Student: The target is a MerR family transcriptional regulator from Flavobacteriaceae, with this sequence: MDTQLIHLNDFCTSYEIEITFITELYNYDIIELKRVDDHQFIPLEELPKVEKMVRLHQDLNINIEGLEAVHQLLERNSAMQEELRLLKQKLNRLDAI

The starting binder is a 120-residue nanobody: QVQLVESGGGLVQAGGSLRLSCAASGFTVSDYYMAWYRQAPGKQRELVAAILTSGTAAYADFVKGRFTISRGNAKNTVYLQMNSLSVEDTAVYYCATDLDLFSLGLPNYWGQGTQVTVSS

Structure prediction before any mutation:
Amino acid sequence: MDTQLIHLNDFCTSYEIEITFITELYNYDIIELKRVDDHQFIPLEELPKVEKMVRLHQDLNINIEGLEAVHQLLERNSAMQEELRLLKQKLNRLDAI
Amino acid sequence: QVQLVESGGGLVQAGGSLRLSCAASGFTVSDYYMAWYRQAPGKQRELVAAILTSGTAAYADFVKGRFTISRGNAKNTVYLQMNSLSVEDTAVYYCATDLDLFSLGLPNYWGQGTQVTVSS
Repeated sequence: MDTQLIHLNDFCTSYEIEITFITELYNYDIIELKRVDDHQFIPLEELPKVEKMVRLHQDLNINIEGLEAVHQLLERNSAMQEELRLLKQKLNRLDAI
Repeated sequence: QVQLVESGGGLVQAGGSLRLSCAASGFTVSDYYMAWYRQAPGKQRELVAAILTSGTAAYADFVKGRFTISRGNAKNTVYLQMNSLSVEDTAVYYCATDLDLFSLGLPNYWGQGTQVTVSS
């Protein structure tokens, strides 16, 4: 059974954003979209990221090229935070001894 | 202090209904993505339903129209109305949100969870 999906047209109407903007996010590998027949949908798991990219664009006037840079920086930051968490775990074990 | 507190879980017969509540403090629920997750023993936590700031709701395929997510803005609370419950719905249900605009969208605030048990 497929995860329930939001039709791309419905999302774009709700946020007053052009469909081409969302498809550009997909083309830049920032988000995933699911195609069912001739329709595109936003997977449930992608909704918070899509909403954030739209908010960054509409509220901060960041274009698609800027959003690609932001996305890559956020991915690098997330990776650094995970590495930091693992290193802190390792350090805590050493201090306990 | 950001806090999410779930309630409304319990024991219910198959085919029955429950309404879960998630009372939020430290932020306004209508300003953020809000979601319900569930975790059955020995299984991974899975997304059940989400509500966007626009009010748009989305549901996992296994929900099949049985659940409804909504917000009560006057009470700063998110609800999950669960109907036609089956044994497979037995799990701890968690309310979650992501308050950080500069994250990759995974929830970073979670409630303690409320147990839902469906008996045949």

Where do they meet?

Tutor: On a mostly helical surface. In the binder's CDR2, Leu52 rests against target Phe11, Tyr15 and Leu47, while Tyr33 of CDR1 touches target Pro48. CDR3 surrounds target Lys52 with polar groups and extends to target Leu74 and Glu75. Binder Tyr59 and Asp61 meet the target's N-terminal loop. Numbering runs sequentially along each chain, without an antibody scheme. None of these nanobodies has been made or assayed; structures and outcomes alike are computed.

Student: How would you characterise the impact of L52I on the bound state?

Tutor: It is predicted to be about as stable as with the parent, meaning the best design so far, so Leu52 stays. Isoleucine touches the same target residues, Phe11, Tyr15 and Leu47, as suits a hydrophobic side chain of equal size. Nearby, binder Thr53 loses its hydrogen bonds to target Glu51, while the backbone of binder Tyr33 gains one.

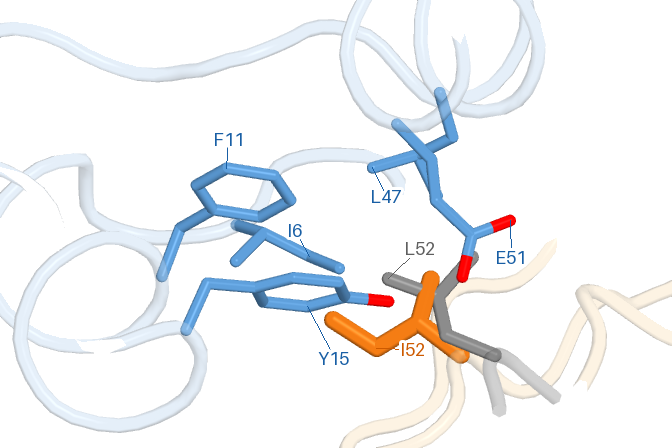
L52I, with the old side chain in grey, the new one in orange, and target Ile6, Phe11, Tyr15, Leu47 and Glu51 in blue. Here and below, any dashes link polar atoms that lie close in one sampled model; only those that persist from model to model count as bonds in the text.

Student: Is the L52W mutant a weaker or stronger partner for the target?

Tutor: Weaker, the prediction suggests, and it is set aside. The mutant cannot be placed reliably on the target, so its contacts are unknown. Tryptophan is hydrophobic too, but may be too large for the space leucine fills among target Phe11, Tyr15 and Leu47.

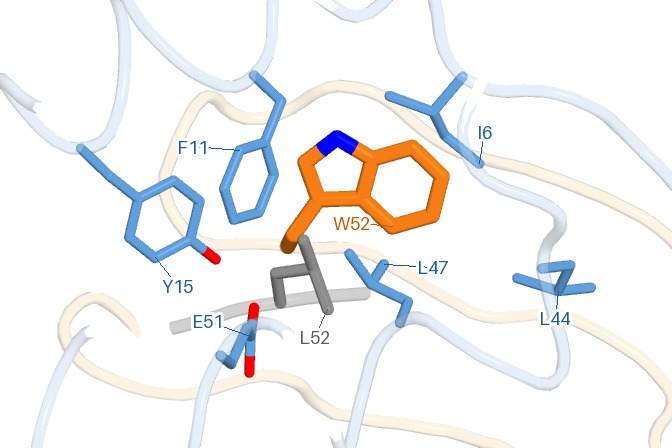
L52W, shown with target Phe11, Tyr15, Leu44 and Leu47.

Student: Should T53S go into the affinity-maturation round?

Tutor: It is optional; predicted binding is essentially unaffected, and the parent keeps Thr53. Serine preserves the backbone and side-chain hydrogen bonds to target Glu51 and adds others to target Tyr15. Both residues carry a hydroxyl, so threonine's extra methyl group seems to matter little.

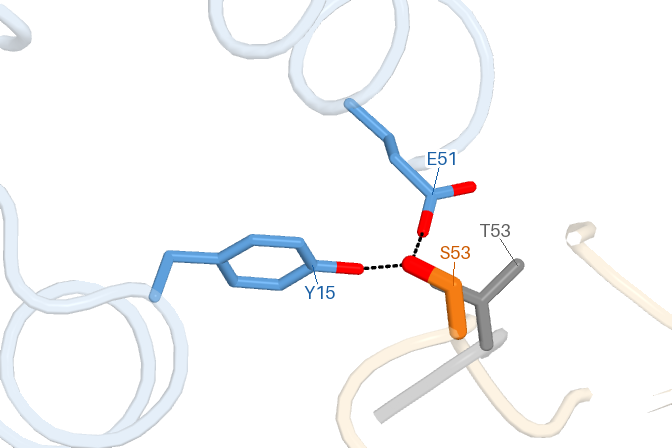
T53S beside target Tyr15 and Glu51.

Student: What does A57T do to the bound state?

Tutor: The modelled complex is about as stable as before, and Ala57 remains. Either side chain only grazes target Ile6, which probably leaves threonine little to contribute. A new contact between binder Leu104 and target Lys49 brings no evident benefit.

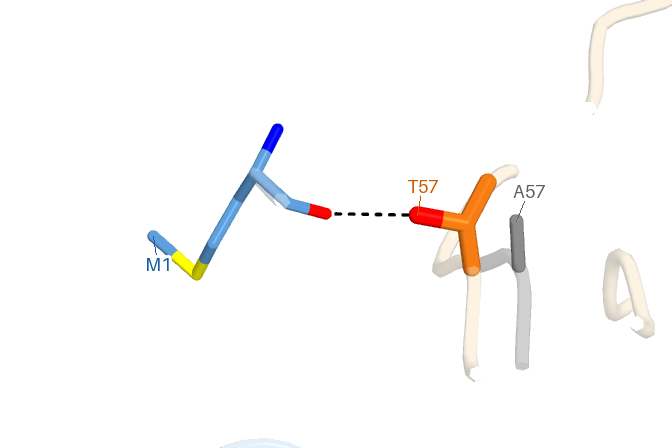
A57T, shown with target Met1.

Student: Does N108D make a weaker or stronger partner?

Tutor: Neither, by prediction, so the parent stands. This CDR3 position has no lasting contact with the target as asparagine or aspartate, and the added charge presumably finds nothing to pair with.

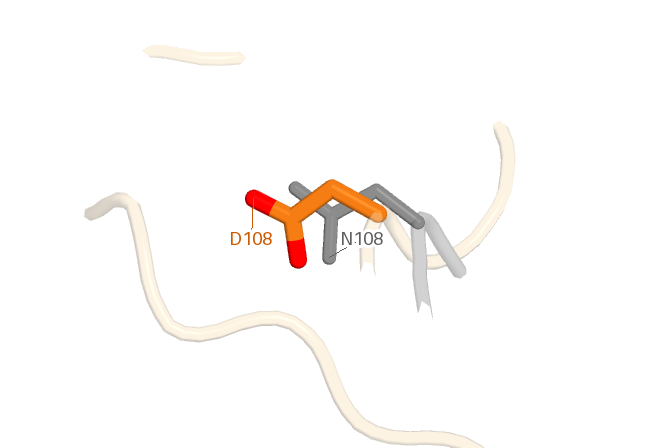
N108D, with no target residue near enough to be drawn.

Student: Does Y33R belong in the maturation round?

Tutor: No; it is expected to undermine binding. The parent's Tyr33 lies against target Pro48, a common pairing of aromatic and proline rings. The mutant has no dependable bound arrangement. Arginine may suit that nonpolar surface poorly, since its charged tip favours water or an acidic partner.

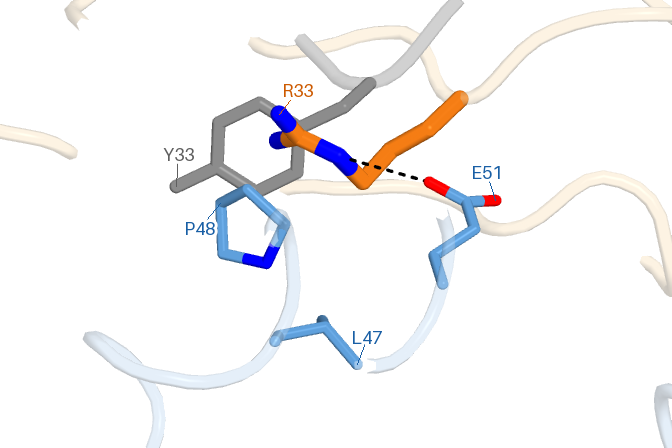
Y33R with target Leu47, Pro48 and Glu51.

Student: How does L52E affect the bound state?

Tutor: It is predicted to be greatly destabilised, and the replacement is dropped. No trustworthy placement emerges to compare with leucine's packing against target Phe11, Tyr15 and Leu47. Burying a carboxylate there would mean stripping away its water, and nearby target Glu51 might repel it.

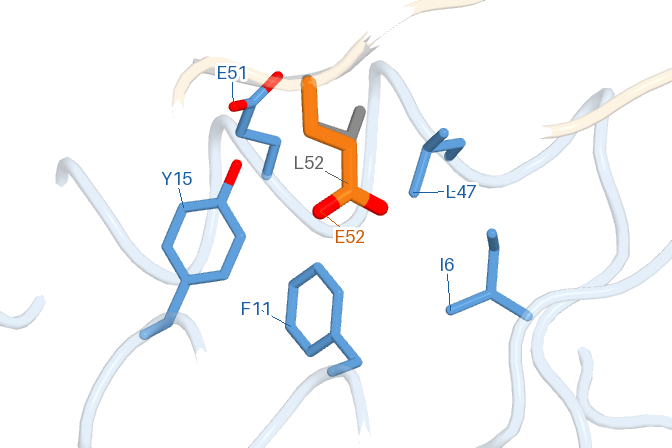
L52E with target Ile6, Phe11, Tyr15, Leu47 and Glu51.

Student: And is the L52N mutant a weaker or stronger partner?

Tutor: Much weaker in the prediction, so leucine stays. Again the new contacts are uncertain. Asparagine is neutral and roughly leucine's size, which suggests that polarity, even without charge, is enough to spoil the fit against the target's hydrophobic patch.

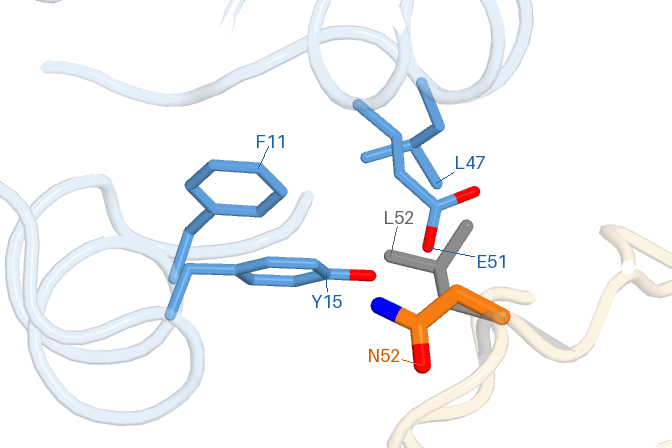
The L52N mutant laid onto the parent's pose, with target Phe11, Tyr15, Leu47 and Glu51.

Student: Should L52D be taken into maturation?

Tutor: No; computed binding suffers severely, and no reliable complex is found. Aspartate branches much as leucine does, but would offer charged oxygens to target Phe11, Tyr15 and Leu47. Together, these replacements suggest that binder position 52 needs both nonpolar character and moderate size.

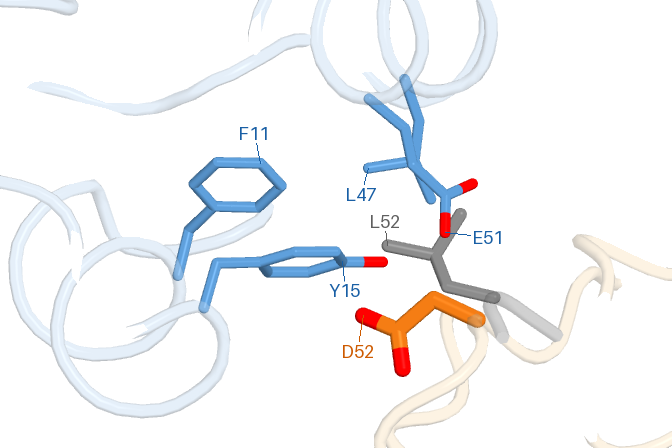
L52D with target Phe11, Tyr15, Leu47 and Glu51.

Student: How would you describe the effect of Y33I on the bound state?

Tutor: Its predicted stability is little altered, and Tyr33 is retained. Isoleucine exchanges the contact with target Pro48 for packing against target Leu47 and Glu51. Its backbone also hydrogen-bonds to that glutamate, while binder Thr53 lets go of it. Set beside arginine, this suggests that the position needs some hydrophobic surface, though not necessarily a ring.

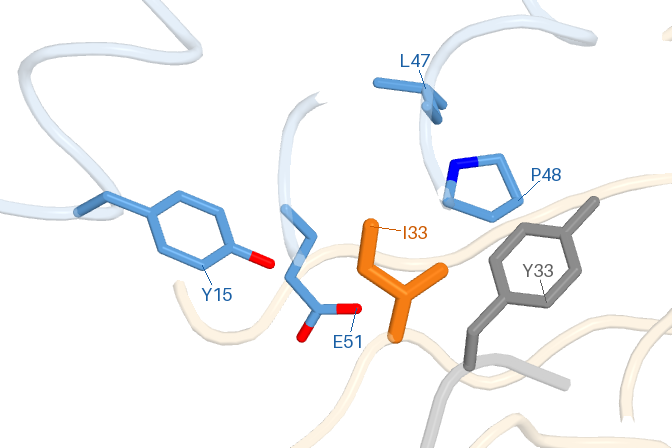
Y33I with target Tyr15, Leu47, Pro48 and Glu51.

Student: Is the L104R mutant a weaker or stronger partner for the target?

Tutor: Stronger, according to the prediction, and it becomes the parent. Leu104 of CDR3 lies against target Leu74 and Glu75, with nothing to offer the glutamate's charge. Arginine forms a salt bridge with Glu75, and both touches and hydrogen-bonds to target Ser78, about a helical turn along. That polar match probably explains the gain, although contacts also shift elsewhere, with binder Leu101 now reaching target Leu60.

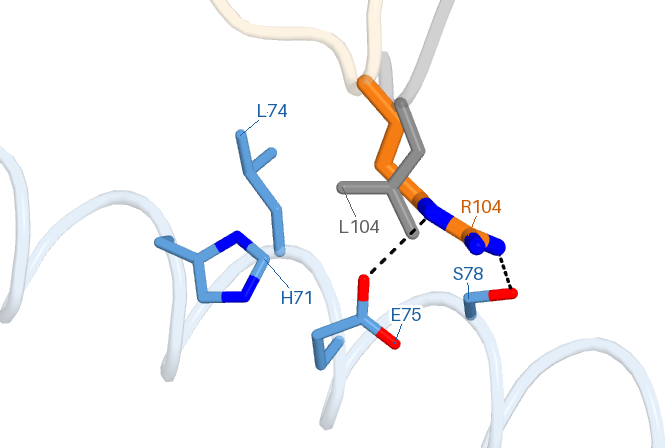
L104R with target His71, Leu74, Glu75 and Ser78.

Student: On that parent, what is the impact of A57E on the bound state?

Tutor: Its computed stability hardly changes, so Ala57 stays. Alanine brushes target Thr3 and Ile6, and glutamate brushes only Ile6. A charge is probably tolerated here because it can remain in water at the rim of the interface.

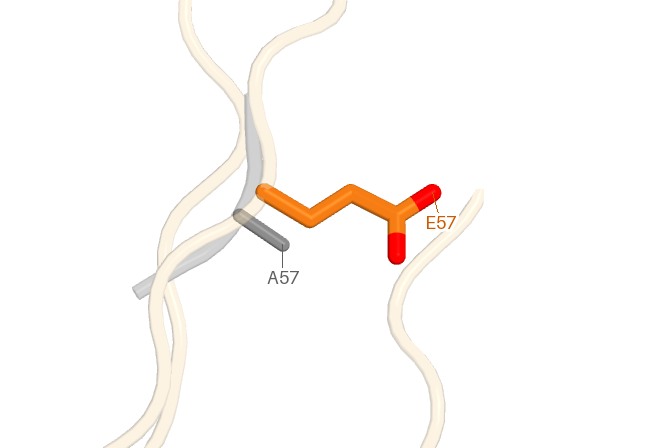
A57E, with no target residue close enough to appear.

Student: Should S54F go into the maturation round?

Tutor: No; it is predicted to weaken binding sharply. Binder Ser54 sits against target Tyr15, and phenylalanine touches both Tyr15 and target Ser14. Binder Thr56 gains a hydrogen bond to that serine, while binder Asp61 loses a backbone bond to target Gln4. These contacts do not explain so large a loss, though the ring may crowd CDR2 against the helix.

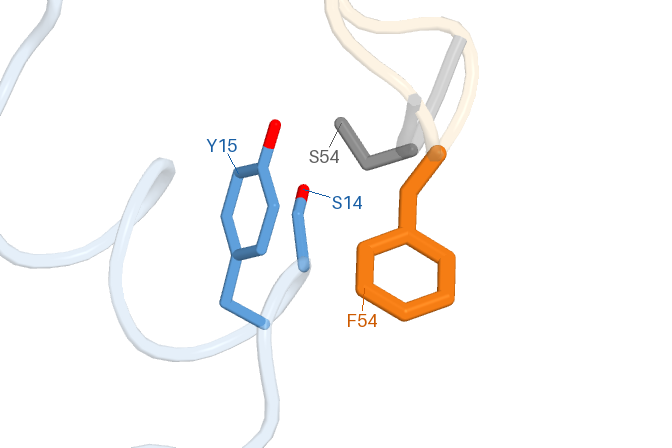
S54F beside target Ser14 and Tyr15.

Student: What happens to the bound state with D98I?

Tutor: It is strongly destabilised in the prediction, and Asp98 is kept. That CDR3 aspartate forms a salt bridge with target Lys52, which also takes hydrogen bonds from binder Ser103 and the backbone of binder Asp100. The mutant's binding geometry is unresolved, but isoleucine cannot balance the lysine's charge, a likely reason for the loss.

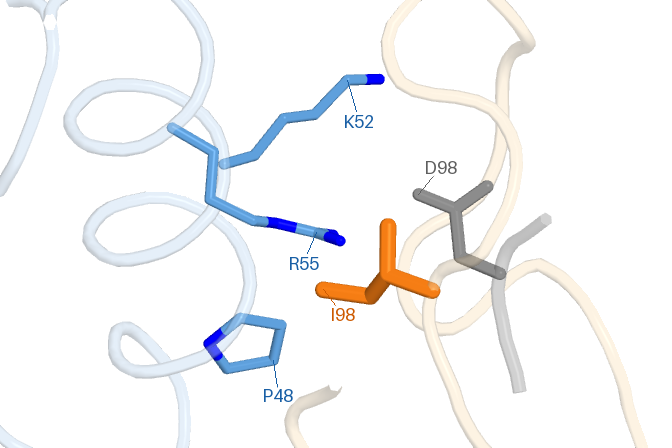
D98I with target Pro48, Lys52 and Arg55.

Student: Does T56L give a weaker or stronger partner?

Tutor: A stronger one, as modelled, and it joins L104R in the parent. Binder Thr56 touches target Ile6, whereas leucine reaches target Ser14, and binder Ser54 gains a hydrogen bond to that same serine. The longer nonpolar side chain may cover the edge of the target's hydrophobic patch more fully.

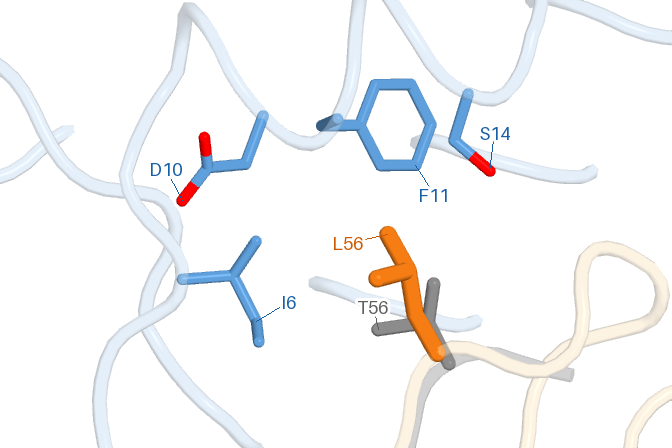
T56L with target Ile6, Asp10, Phe11 and Ser14.

Student: How would you characterise the impact of G105L on the bound state?

Tutor: The modelled complex is heavily destabilised, so Gly105 stays. Glycine only skims target Pro48 and Lys49, while leucine meets a different region, at target Gln81. The backbone hydrogen bond from binder Asp31 to target Arg55 disappears, as do the contacts of binder Leu52 with target Glu51 and binder Ser54 with target Ser14. Such scattered losses suggest that the nanobody shifts, perhaps because CDR3 needs glycine's small size or flexibility.

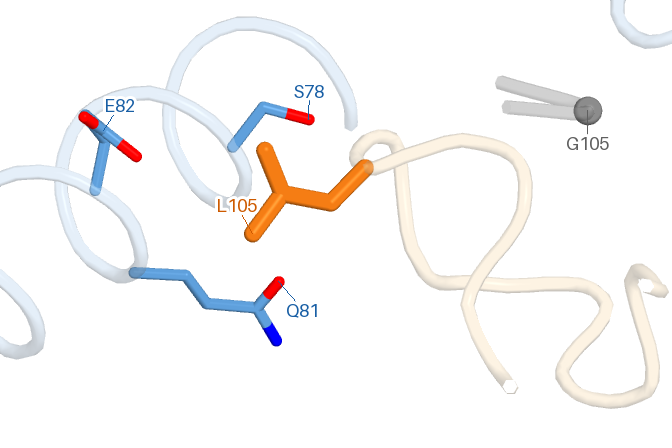
G105L, with the parent laid onto the mutant's pose and target Ser78, Gln81 and Glu82 drawn.

Student: Is Y59S one to include in maturation?

Tutor: Yes; it is expected to boost binding, and this mutant becomes the parent. The backbone of binder Tyr59 hydrogen-bonds to that of target Gln4; with serine, the partner is target Thr3. Binder Ser54 also moves its hydrogen bond from target Ser14 to target Tyr15, which binder Thr53 releases. A smaller side chain may let the target's N-terminal loop settle more comfortably, though these exchanges leave the cause unclear.

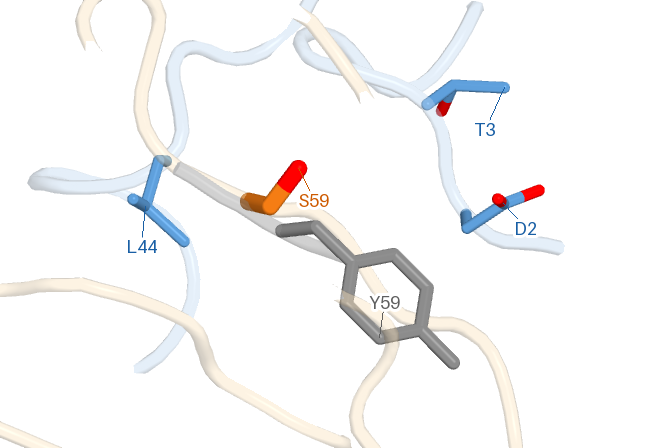
Y59S with target Asp2, Thr3 and Leu44.

Student: Is the S54W mutant a weaker or stronger partner?

Tutor: Far weaker, by prediction, and it is not kept. Tryptophan retains serine's packing and hydrogen bonding with target Tyr15 and also touches target Ser14. However, binder Leu56 loses its hold on target Phe11 and Ser14, and binder Leu101 parts from the target's own Leu56. As with phenylalanine, bulk seems the likely problem, even when a hydrogen bond survives.

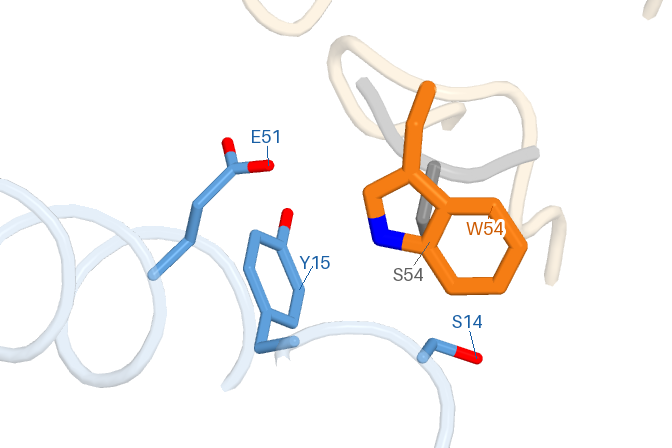
S54W with target Ser14, Tyr15 and Glu51.

Student: Which design comes out best overall?

Tutor: The one carrying T56L, Y59S and L104R. It is predicted to bind far better than the starting nanobody, and its interface is modelled with confidence. Its sequence is: QVQLVESGGGLVQAGGSLRLSCAASGFTVSDYYMAWYRQAPGKQRELVAAILTSGLAASADFVKGRFTISRGNAKNTVYLQMNSLSVEDTAVYYCATDLDLFSRGLPNYWGQGTQVTVSS

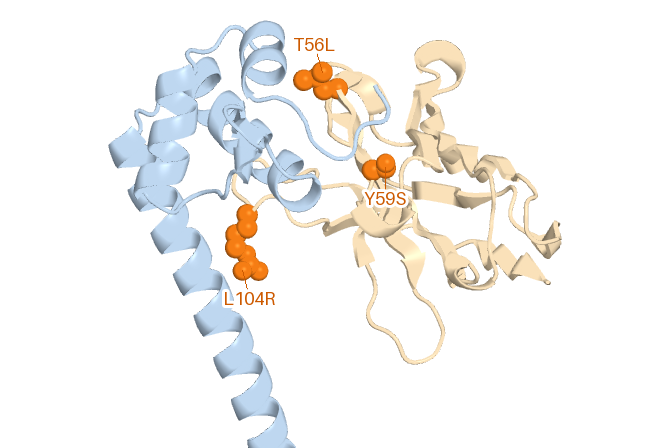
The whole final complex, with the target in pale blue, the binder in pale orange and the side chains changed by T56L, Y59S and L104R as orange spheres.

Student: So what does this target want from a binder?

Tutor: The predictions favour a medium-sized aliphatic residue, leucine or isoleucine, at binder position 52, facing target Phe11, Tyr15 and Leu47. Binder Leu56 extends that cover over target Ile6, Phe11 and Ser14 in the final complex. Around this core, they favour tyrosine or isoleucine at binder position 33, threonine or serine at 53, and serine at 54 and 59.

In CDR3 they favour matched charges: binder Asp98 against target Lys52, and binder Arg104 against target Glu75, with a hydrogen bond to target Ser78. The replacements tried at binder positions 57 and 108 make little difference.

They argue against polar residues or tryptophan at binder position 52, arginine at 33, large aromatics at 54, trading the acid at 98 for a hydrophobic residue, and bulk in place of Gly105. A larger side chain can touch more of this target and still lower predicted binding, so each new contact has to be weighed against what the rest of the interface gives up.